# A nanobody interface with ribonuclease P protein

The target is the ribonuclease P protein component from Microbacteriaceae.

Target sequence: MLARAHRVTSGDDYRAAVRRGARAGVPGVVVSALARNDPSSPTRFGFIVSKRVGVAVVRNRMRRRLKSISLELLDEVPTGYDIVFRMLPESAAFDFATLRDRARAASASALRRSRSAVNA

Starting nanobody sequence: QLQLVESGGGLVQPGGSLRLSCEASGFISGPSSSGWYRQAPGKQRELVAYIGSEFVSRYADSVKGRFTISRDNAKNTVYLQMNSLRPEDTAIYYCAKFVNSRSGTVTTYWGKGTPVTVSS

Predicted structure:
């Protein structure tokens, strides 16, 4: 189970990640990755599931699958990020293995694009 | 058991350069976040530089433009290139690694430190 410390819970933090985060996508999945102020903080995951993915039961299942995948990703990602998944309508057809591979690929790509300016 | 060993410290004149290395030995689970911290006598330990992924780095304002953090994953080593050194950079420099825990915490590993003295 993905611990609360690893979840993005505030709307402001969701908006910050989407607006200011480095973005990468694969078919069905867009990821935004934003560095947190304290780099030793736990990395957090957020989930935006479009209403076009399906009815509430379908969307809730998608969120549960993404939480399970995020728990695996904790072994693969650095500390100090907010990582927000935005799920697009085509993701409704994904089996779990496809969802996991696409979420992993988009996350890795978004993190590679993430950086802080030396002179900012 | 993960161990971090710093090297490259020493005595250098103002304006000089040093390159610190932090080699990790033991088990490392996937990508980790790394940082360099320093502590001058009578002062608290402070963050100098942080690297969270291949392209993400952050610096304390006092070292921006002079210090560069980098890593070589094949050698399991993190570097701090220190240029234009000043007497106020005199401190013991510590390497740290941060790893996400599935329990919602961050595991932190510290090196023993390498002294840097900037003096004529």
């Amino acid at each position: 189970m993905l611990a609360r410390a690893h979840r993005v819970t505030s709307g402001d933090d969701y908006r910050a990640a989407v607006r200011r985060g480095a973005r990468a996508g694969v078919p069905g999945v867009v990821v935004s990755a934003l560095a947190r102020n304290d780099p030793s903080s736990p990395t957090r995951f957020g989930f935006i599931v479009s209403k076009r993915v399906g009815v509430a039961v379908v969307r809730n299942r998608m969120r549960r699958r993404l939480k399970s995948i995020s728990l695996e990703l904790l072994d693969e990602v650095p500390t100090g990020y907010d990582i927000v998944f935005r799920m697009l309508p085509e993701s409704a057809a994904f089996d779990f293995a496809t969802l996991r591979d696409r979420a992993r690929a988009a996350s890795a790509s978004a993190l590679r694009r993430s950086r802080s300016a030396v002179n900012a | 058991q993960l161990q971090l060993v710093e090297s490259g410290g020493g005595l250098v004149q103002p304006g000089g350069s040093l390159r610190l290395s932090c080699e990790a030995s033991g088990f490392i689970s996937g990508p980790s976040s790394s940082g360099w911290y320093r502590q001058a006598p009578g002062k608290q330990r402070e963050l100098v530089a942080y690297i969270g992924s291949e392209f993400v780095s952050r610096y304390a304002d006092s070292v921006k433009g002079r210090f560069t953090i980098s890593r070589d994953n094949a050698k399991n080593t993190v570097y701090l290139q220190m240029n234009s050194l000043r007497p106020e950079d005199t401190a013991i420099y510590y390497c740290a690694k941060f790893v996400n825990s599935r329990s919602g915490t961050v595991t932190t590993y510290w090196g023993k430190g390498t002294p840097v003295t900037v003096s004529s």

All structures and outcomes here are computed predictions, and none has been verified by measurement.

## Contacts from CDR2 and CDR3

What consequence would you predict from S57R/G104K for target engagement?

Result: Probably weaker engagement. In the binder's CDR2, the Ser57 backbone hydrogen-bonds to target Ser116, whereas Arg57 finds no lasting partner. In CDR3, Lys104 only brushes target Ala3 and Ala5, and the binder shifts position. Added positive charge may suit this arginine-rich target poorly, though neither mutation is tested alone. The starting design remains the parent sequence.

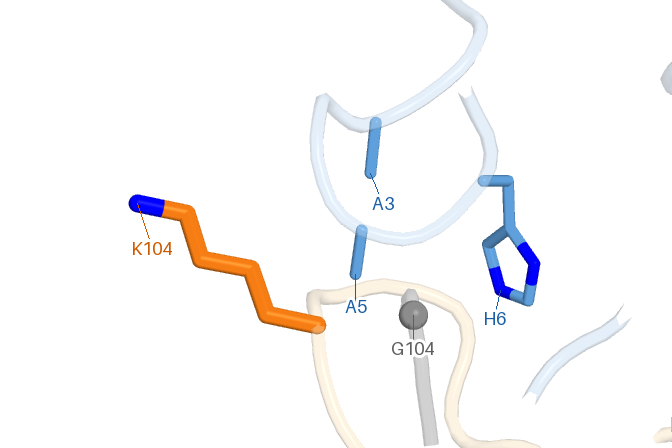
G104K near target Ala3, Ala5 and His6, with the old residue in gray, the new side chain in orange and target residues in blue. These views use one predicted model apiece and draw its polar contacts as dashes; only those that persist from model to model count as bonds in the text.

Is S57Q likely to strengthen binding?

Result: No, it is predicted to be neutral. Gln57 loses the backbone hydrogen bond to target Ser116 and only grazes target Val118 and Asn119, which suggests that this bond contributes little. The mutation is not kept.

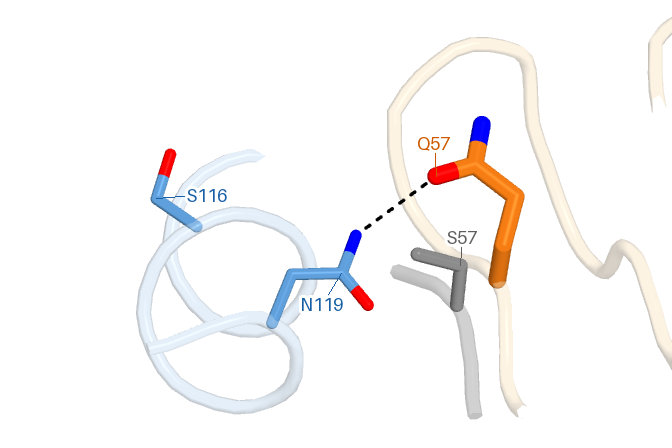
S57Q beside target Ser116 and Asn119.

If S57D/V106L went into the binder, would the complex be more or less stable?

Result: Much less stable, by prediction, with no reliable placement of the binder. In the parent sequence, which is retained, Ser57 bonds to target Ser116 and CDR3 Val106 rests against target Pro42 and Thr79. The longer leucine may crowd these loop residues, but the aspartate could also be responsible.

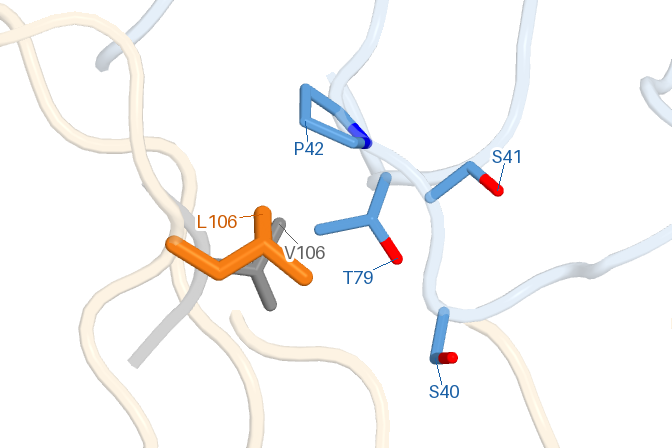
V106L with target Ser40, Ser41, Pro42 and Thr79.

How would you expect G30K/G52A/N100I to affect target engagement?

Result: Far weaker engagement is expected, and no dependable complex emerges. Binder Gly30 and Gly52 make only glancing contacts in the parent sequence. Its CDR3 Asn100, however, lies against target His6, Leu74 and Thr79 and hydrogen-bonds to the target backbone at Thr43, Val77 and Pro78. An isoleucine side chain cannot form those bonds, and replacing either glycine could strain a loop. All three mutations are dropped.

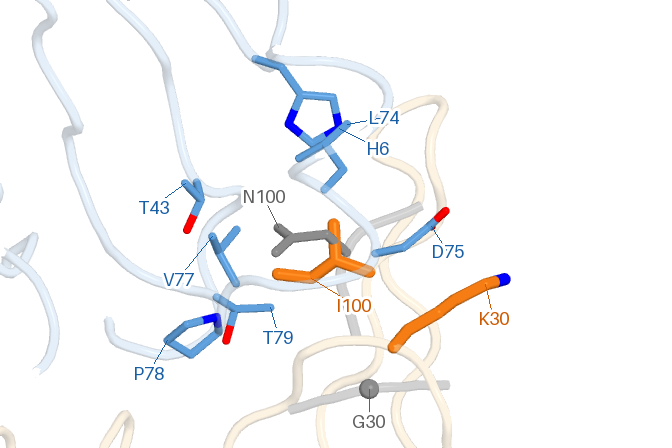
N100I and G30K laid onto the parent sequence's pose, near target His6, Thr43, Leu74, Asp75 and Pro78.

## CDR3 and the target's N-terminal loop

Is G104M likely to make binding stronger?

Result: No, it is predicted to weaken binding and is set aside. Gly104 skims target Ala3, Ala5, His6 and Pro42. Met104 gains a hydrogen bond from its backbone to target His6, while binder Val56 loses contact with target Ser114. These changes do not clearly explain the decline, but together with the lysine variant they suggest that glycine's small size or flexibility is useful here.

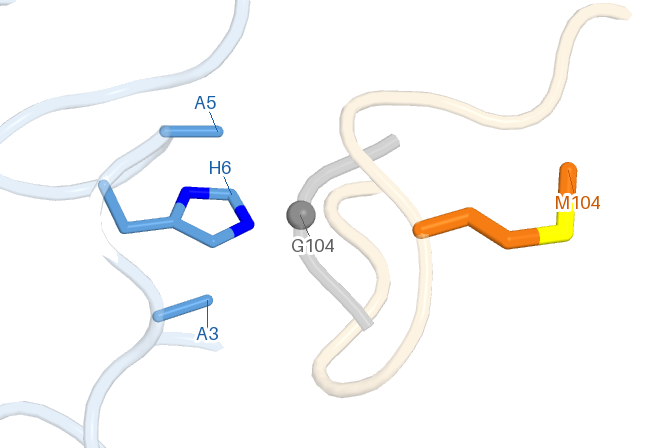
G104M next to target Ala3, Ala5 and His6.

Would I28T/N100A/T107D make the complex more or less stable?

Result: The modelled complex is much less stable. Binder positions 28 and 107 have no persistent target contact before or after. Ala100 gives up the asparagine's packing and hydrogen bonds, keeping only a faint touch on target Thr79. Emptying this site is the likeliest cause, although indirect effects of the other mutations cannot be excluded. The parent sequence stays.

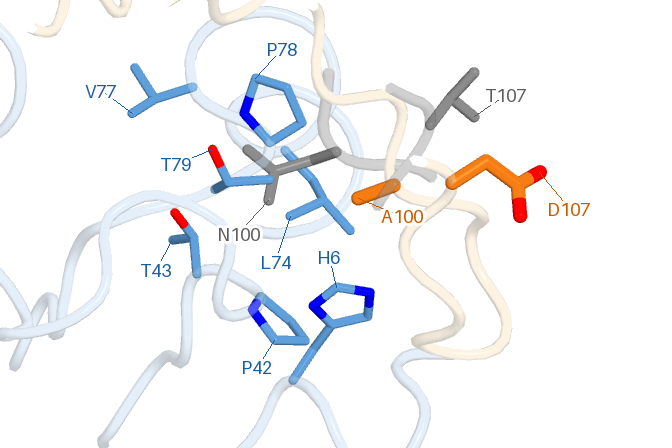
N100A and T107D, with target residues including His6, Leu74, Pro78 and Thr79.

What do you predict S103W does to target engagement?

Result: It probably weakens engagement. Like serine, Trp103 hardly reaches target Ala3, so its large ring finds no surface to cover. Elsewhere, binder Pro31 moves from target Glu76 to Pro78, and binder Ser33 loses its hydrogen bond to the target Thr79 backbone. The added bulk may disturb the interface indirectly, and Ser103 is retained.

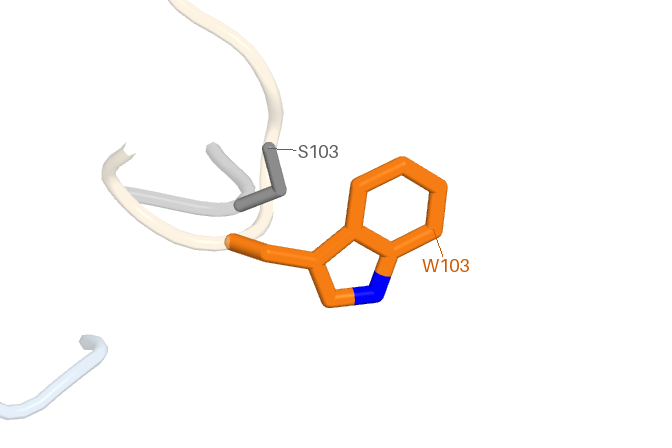
S103W, with no target residue near enough to be drawn.

## The target's helices and its loop around Thr79

Should F55Y strengthen binding?

Result: No, predicted binding is about the same. CDR2 Phe55 leans on Arg112 in a target helix, while Tyr55 only grazes target Arg115. The added hydroxyl finds no hydrogen-bond partner, and losing the ring's packing appears to cost little. The parent sequence is unchanged.

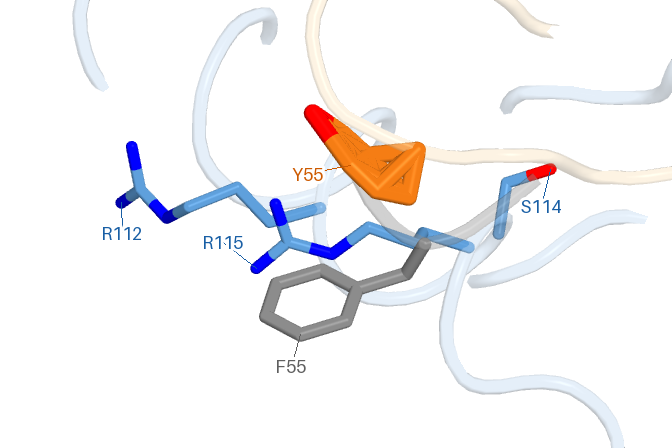
F55Y alongside target Arg112, Ser114 and Arg115.

With V99N in the binder, would the complex be more or less stable?

Result: About equally stable, as modelled. CDR3 Val99 scarcely meets target Thr79, and Asn99 makes no sustained contact. So marginal a contact plausibly tolerates a polar replacement. The mutation is not carried forward.

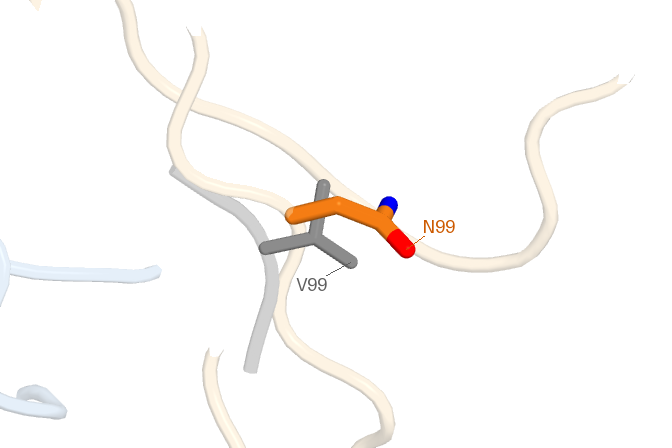
V99N, with the old binder laid onto the new pose and no target residue close enough to show.

What is the likely consequence of F55I for target engagement?

Result: Stronger engagement is predicted. Ile55 keeps the contact with target Arg112 and adds target Ala108, one helical turn away. Neighboring binder Val56 gains packing against target Val77 and Leu111, though it leaves Ser114, and binder Ser33 loses its bond to the target Thr79 backbone. A compact, branched side chain seems to fit this helix better than either aromatic ring. F55I joins the parent sequence.

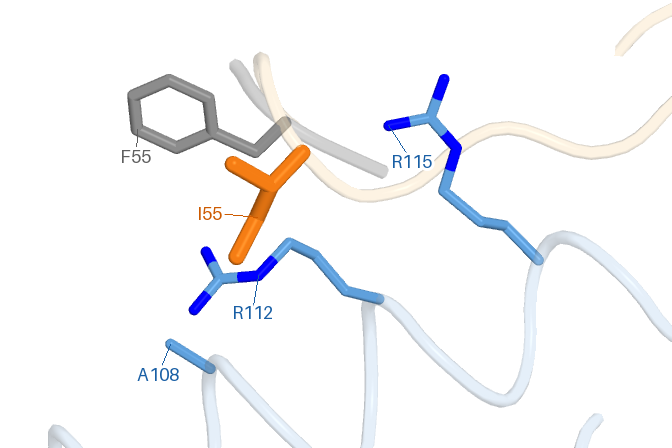
F55I with target Ala108, Arg112 and Arg115, the old binder laid onto the new pose.

If the binder took on S53D/I55F/S57T, would the complex gain or lose stability?

Result: It is expected to lose a great deal, and no trustworthy pose is found. Restoring phenylalanine undoes the favorable change beside target Ala108. Binder Ser53 sits at the edge of target Glu76, so an aspartate there could be repelled, while binder Ser57 only brushes target Arg115. The separate effects are unresolved, and none of the mutations is kept.

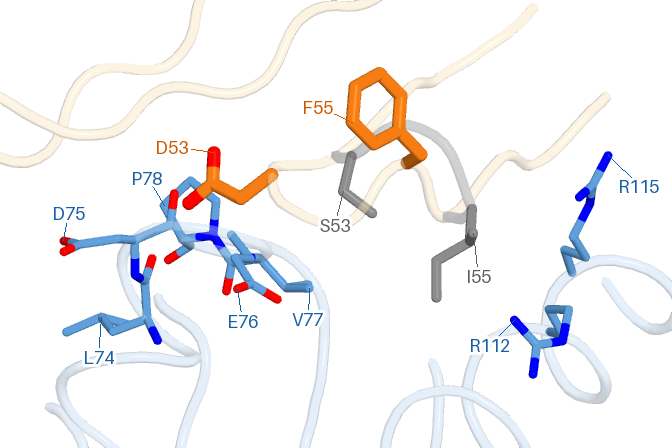
I55F and S53D laid onto the parent sequence's pose, near target Asp75, Glu76, Arg112 and Arg115.

How should G52A/I55F/N100V change target engagement?

Result: Engagement is predicted to be far weaker, with no convincing bound arrangement. Besides giving up Ile55, the variant replaces Asn100, which now hydrogen-bonds to target His6 and the target Pro78 backbone. It also adds a methyl group at binder Gly52, close to target Glu76, Val77 and Pro78. Lost bonds, poorer packing and crowding could all contribute. The parent sequence stands.

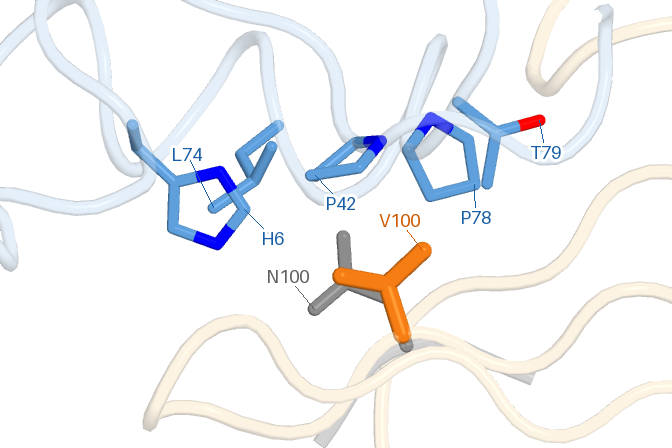
N100V laid onto the parent sequence's pose, among target His6, Pro42, Leu74, Pro78 and Thr79.

Is S33A/V56A/N100L likely to strengthen binding?

Result: Yes, stronger binding is predicted. Leu100 exchanges the asparagine's hydrogen bonds for packing against target His6, Leu74 and Pro78. In CDR1, Ala33 trades a hydrogen bond to target Thr79 for contact with target Pro78. Ala56 still meets target Val77 and Tyr81, while binder Ile55 takes over the contact with target Leu111. The salt bridge from binder Arg102 to target Asp75 disappears.

Nonpolar packing apparently outweighs the lost polar contacts. Leucine branches farther from the backbone than isoleucine or valine and reaches farther than alanine, which may suit position 100, but no variant isolates that effect. All three mutations enter the parent sequence.

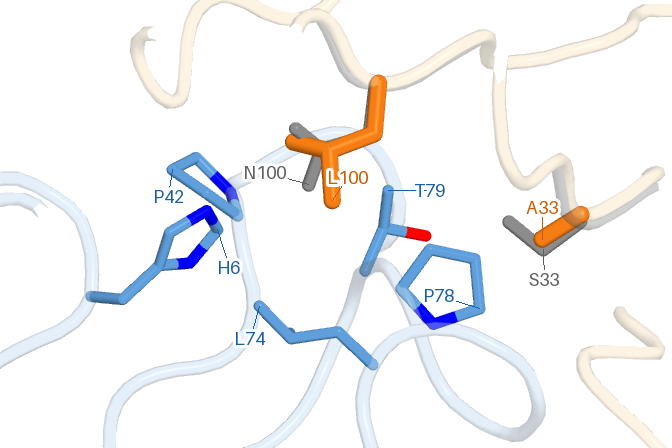
N100L and S33A with target His6, Pro42, Leu74, Pro78 and Thr79.

## The surfaces around target Pro42 and Arg115

Would the complex be more or less stable with V106F?

Result: Far less stable, according to the prediction, and the binder can no longer be placed with confidence. Val106 nestles against target Pro42 and Thr79, where a phenyl ring is probably too large. This single mutation supports the suspicion that leucine also crowds the site. Valine stays.

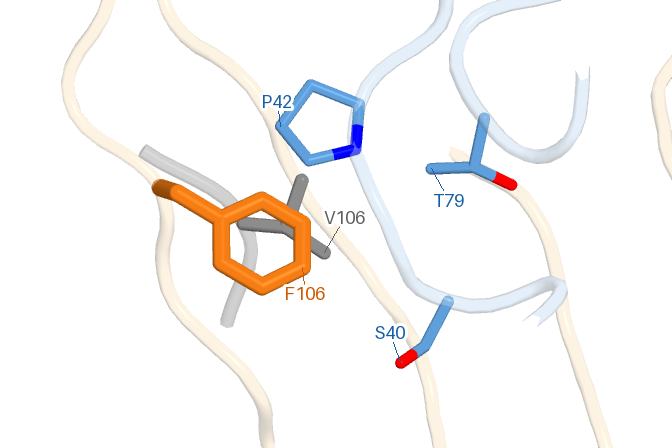
V106F beside target Ser40, Pro42 and Thr79.

What would you predict for target engagement after S57I/T108N?

Result: Probably stronger engagement. Ser57 hydrogen-bonds to target Arg115 in the parent sequence, whereas Ile57 packs against that residue, plausibly along the arginine's hydrocarbon stem. Binder Ile55 gains contact with target Glu76, and binder Arg58 with target Tyr81. Binder position 108 only skims target Ser40 either way, so S57I is the likelier contributor, though it is not tested alone. Both mutations are carried forward.

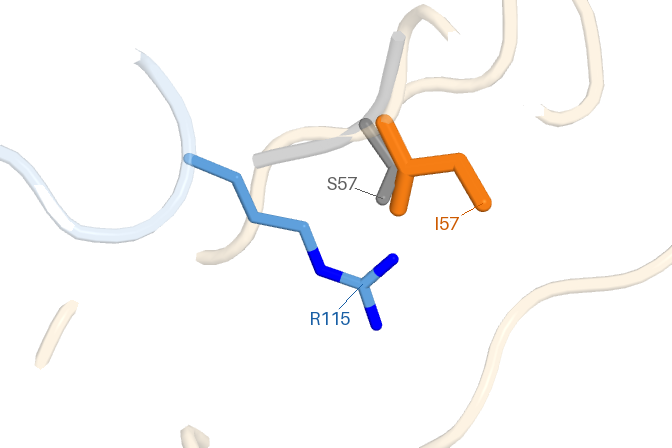
S57I next to target Arg115.

Is Y50L/V106W likely to improve binding?

Result: No, it is predicted to weaken binding greatly, leaving no credible pose. In the parent sequence, CDR2 Tyr50 lies against target Pro39 and Tyr81 and hydrogen-bonds to target Thr79. Leucine has neither the ring nor the hydroxyl for that role. Tryptophan, meanwhile, puts even more bulk than phenylalanine beside target Pro42 and Thr79. Either change might suffice, and both are discarded.

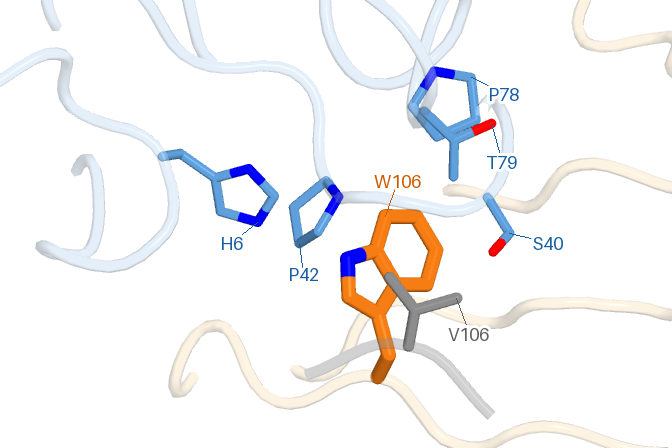
V106W among target His6, Ser40, Pro42, Pro78 and Thr79.

If A56P/I57D/N108S went into the binder, would the complex be more or less stable?

Result: Much less stable, as computed. Pro56 loses the alanine's packing against target Val77 and Tyr81, Asp57 leaves target Arg115, and Ser108 has no lasting contact. The binder shifts, and its Ser53 and Ile55 both part from target Glu76. Proline may distort CDR2, and aspartate forms no salt bridge to replace the isoleucine's packing. The variant is not adopted.

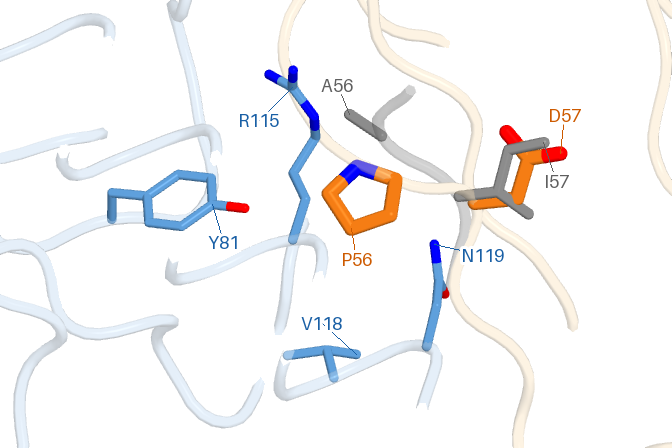
A56P and I57D with target Tyr81, Arg115, Val118 and Asn119, the old binder laid onto the new pose.

## The whole interface

The best design carries S33A/F55I/V56A/S57I/N100L/T108N. Its interface is modelled with confidence, and it is predicted to engage the target far better than the starting design.

Final sequence: QLQLVESGGGLVQPGGSLRLSCEASGFISGPSASGWYRQAPGKQRELVAYIGSEIAIRYADSVKGRFTISRDNAKNTVYLQMNSLRPEDTAIYYCAKFVLSRSGTVTNYWGKGTPVTVSS

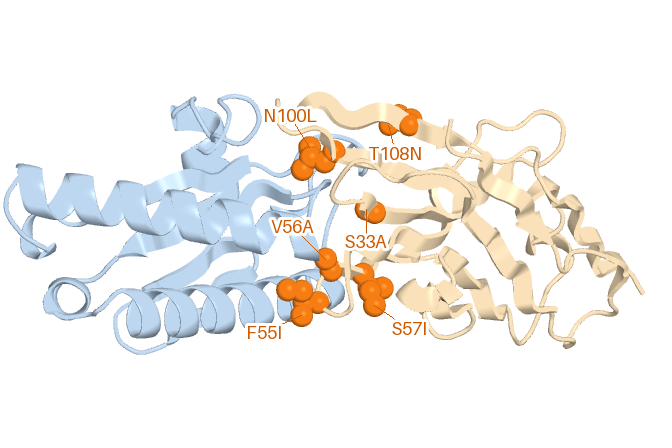
The whole final complex, with the target in pale blue, the binder in pale orange and side chains that differ from the start as orange spheres.

The predictions favor nonpolar side chains of closely matched size. In CDR2, they favor Ile55 against target Glu76, Ala108 and Leu111, a small Ala56 against target Val77 and Tyr81, and Ile57 along target Arg115. Binder Pro31, Ala33 and Leu100 gather around target Pro78, with the leucine also reaching target His6 and Leu74. A compact Val106 fits against target Pro42 and Thr79, while binder Leu47 and Phe98 cover target Pro39.

Polar contacts complete the modelled interface: binder Tyr50 hydrogen-bonds to target Thr79, and binder Ser53 and Arg58 to the target backbone at Glu76 and Arg36, respectively.

The predictions argue most directly against added bulk at binder positions 103, 104 and 106, and prefer isoleucine to an aromatic ring at 55. With less certainty, because these changes occur only in combinations, they disfavor aspartate at 53 or 57, proline at 56, alanine, valine or isoleucine at 100, and replacing binder Tyr50 or Gly52.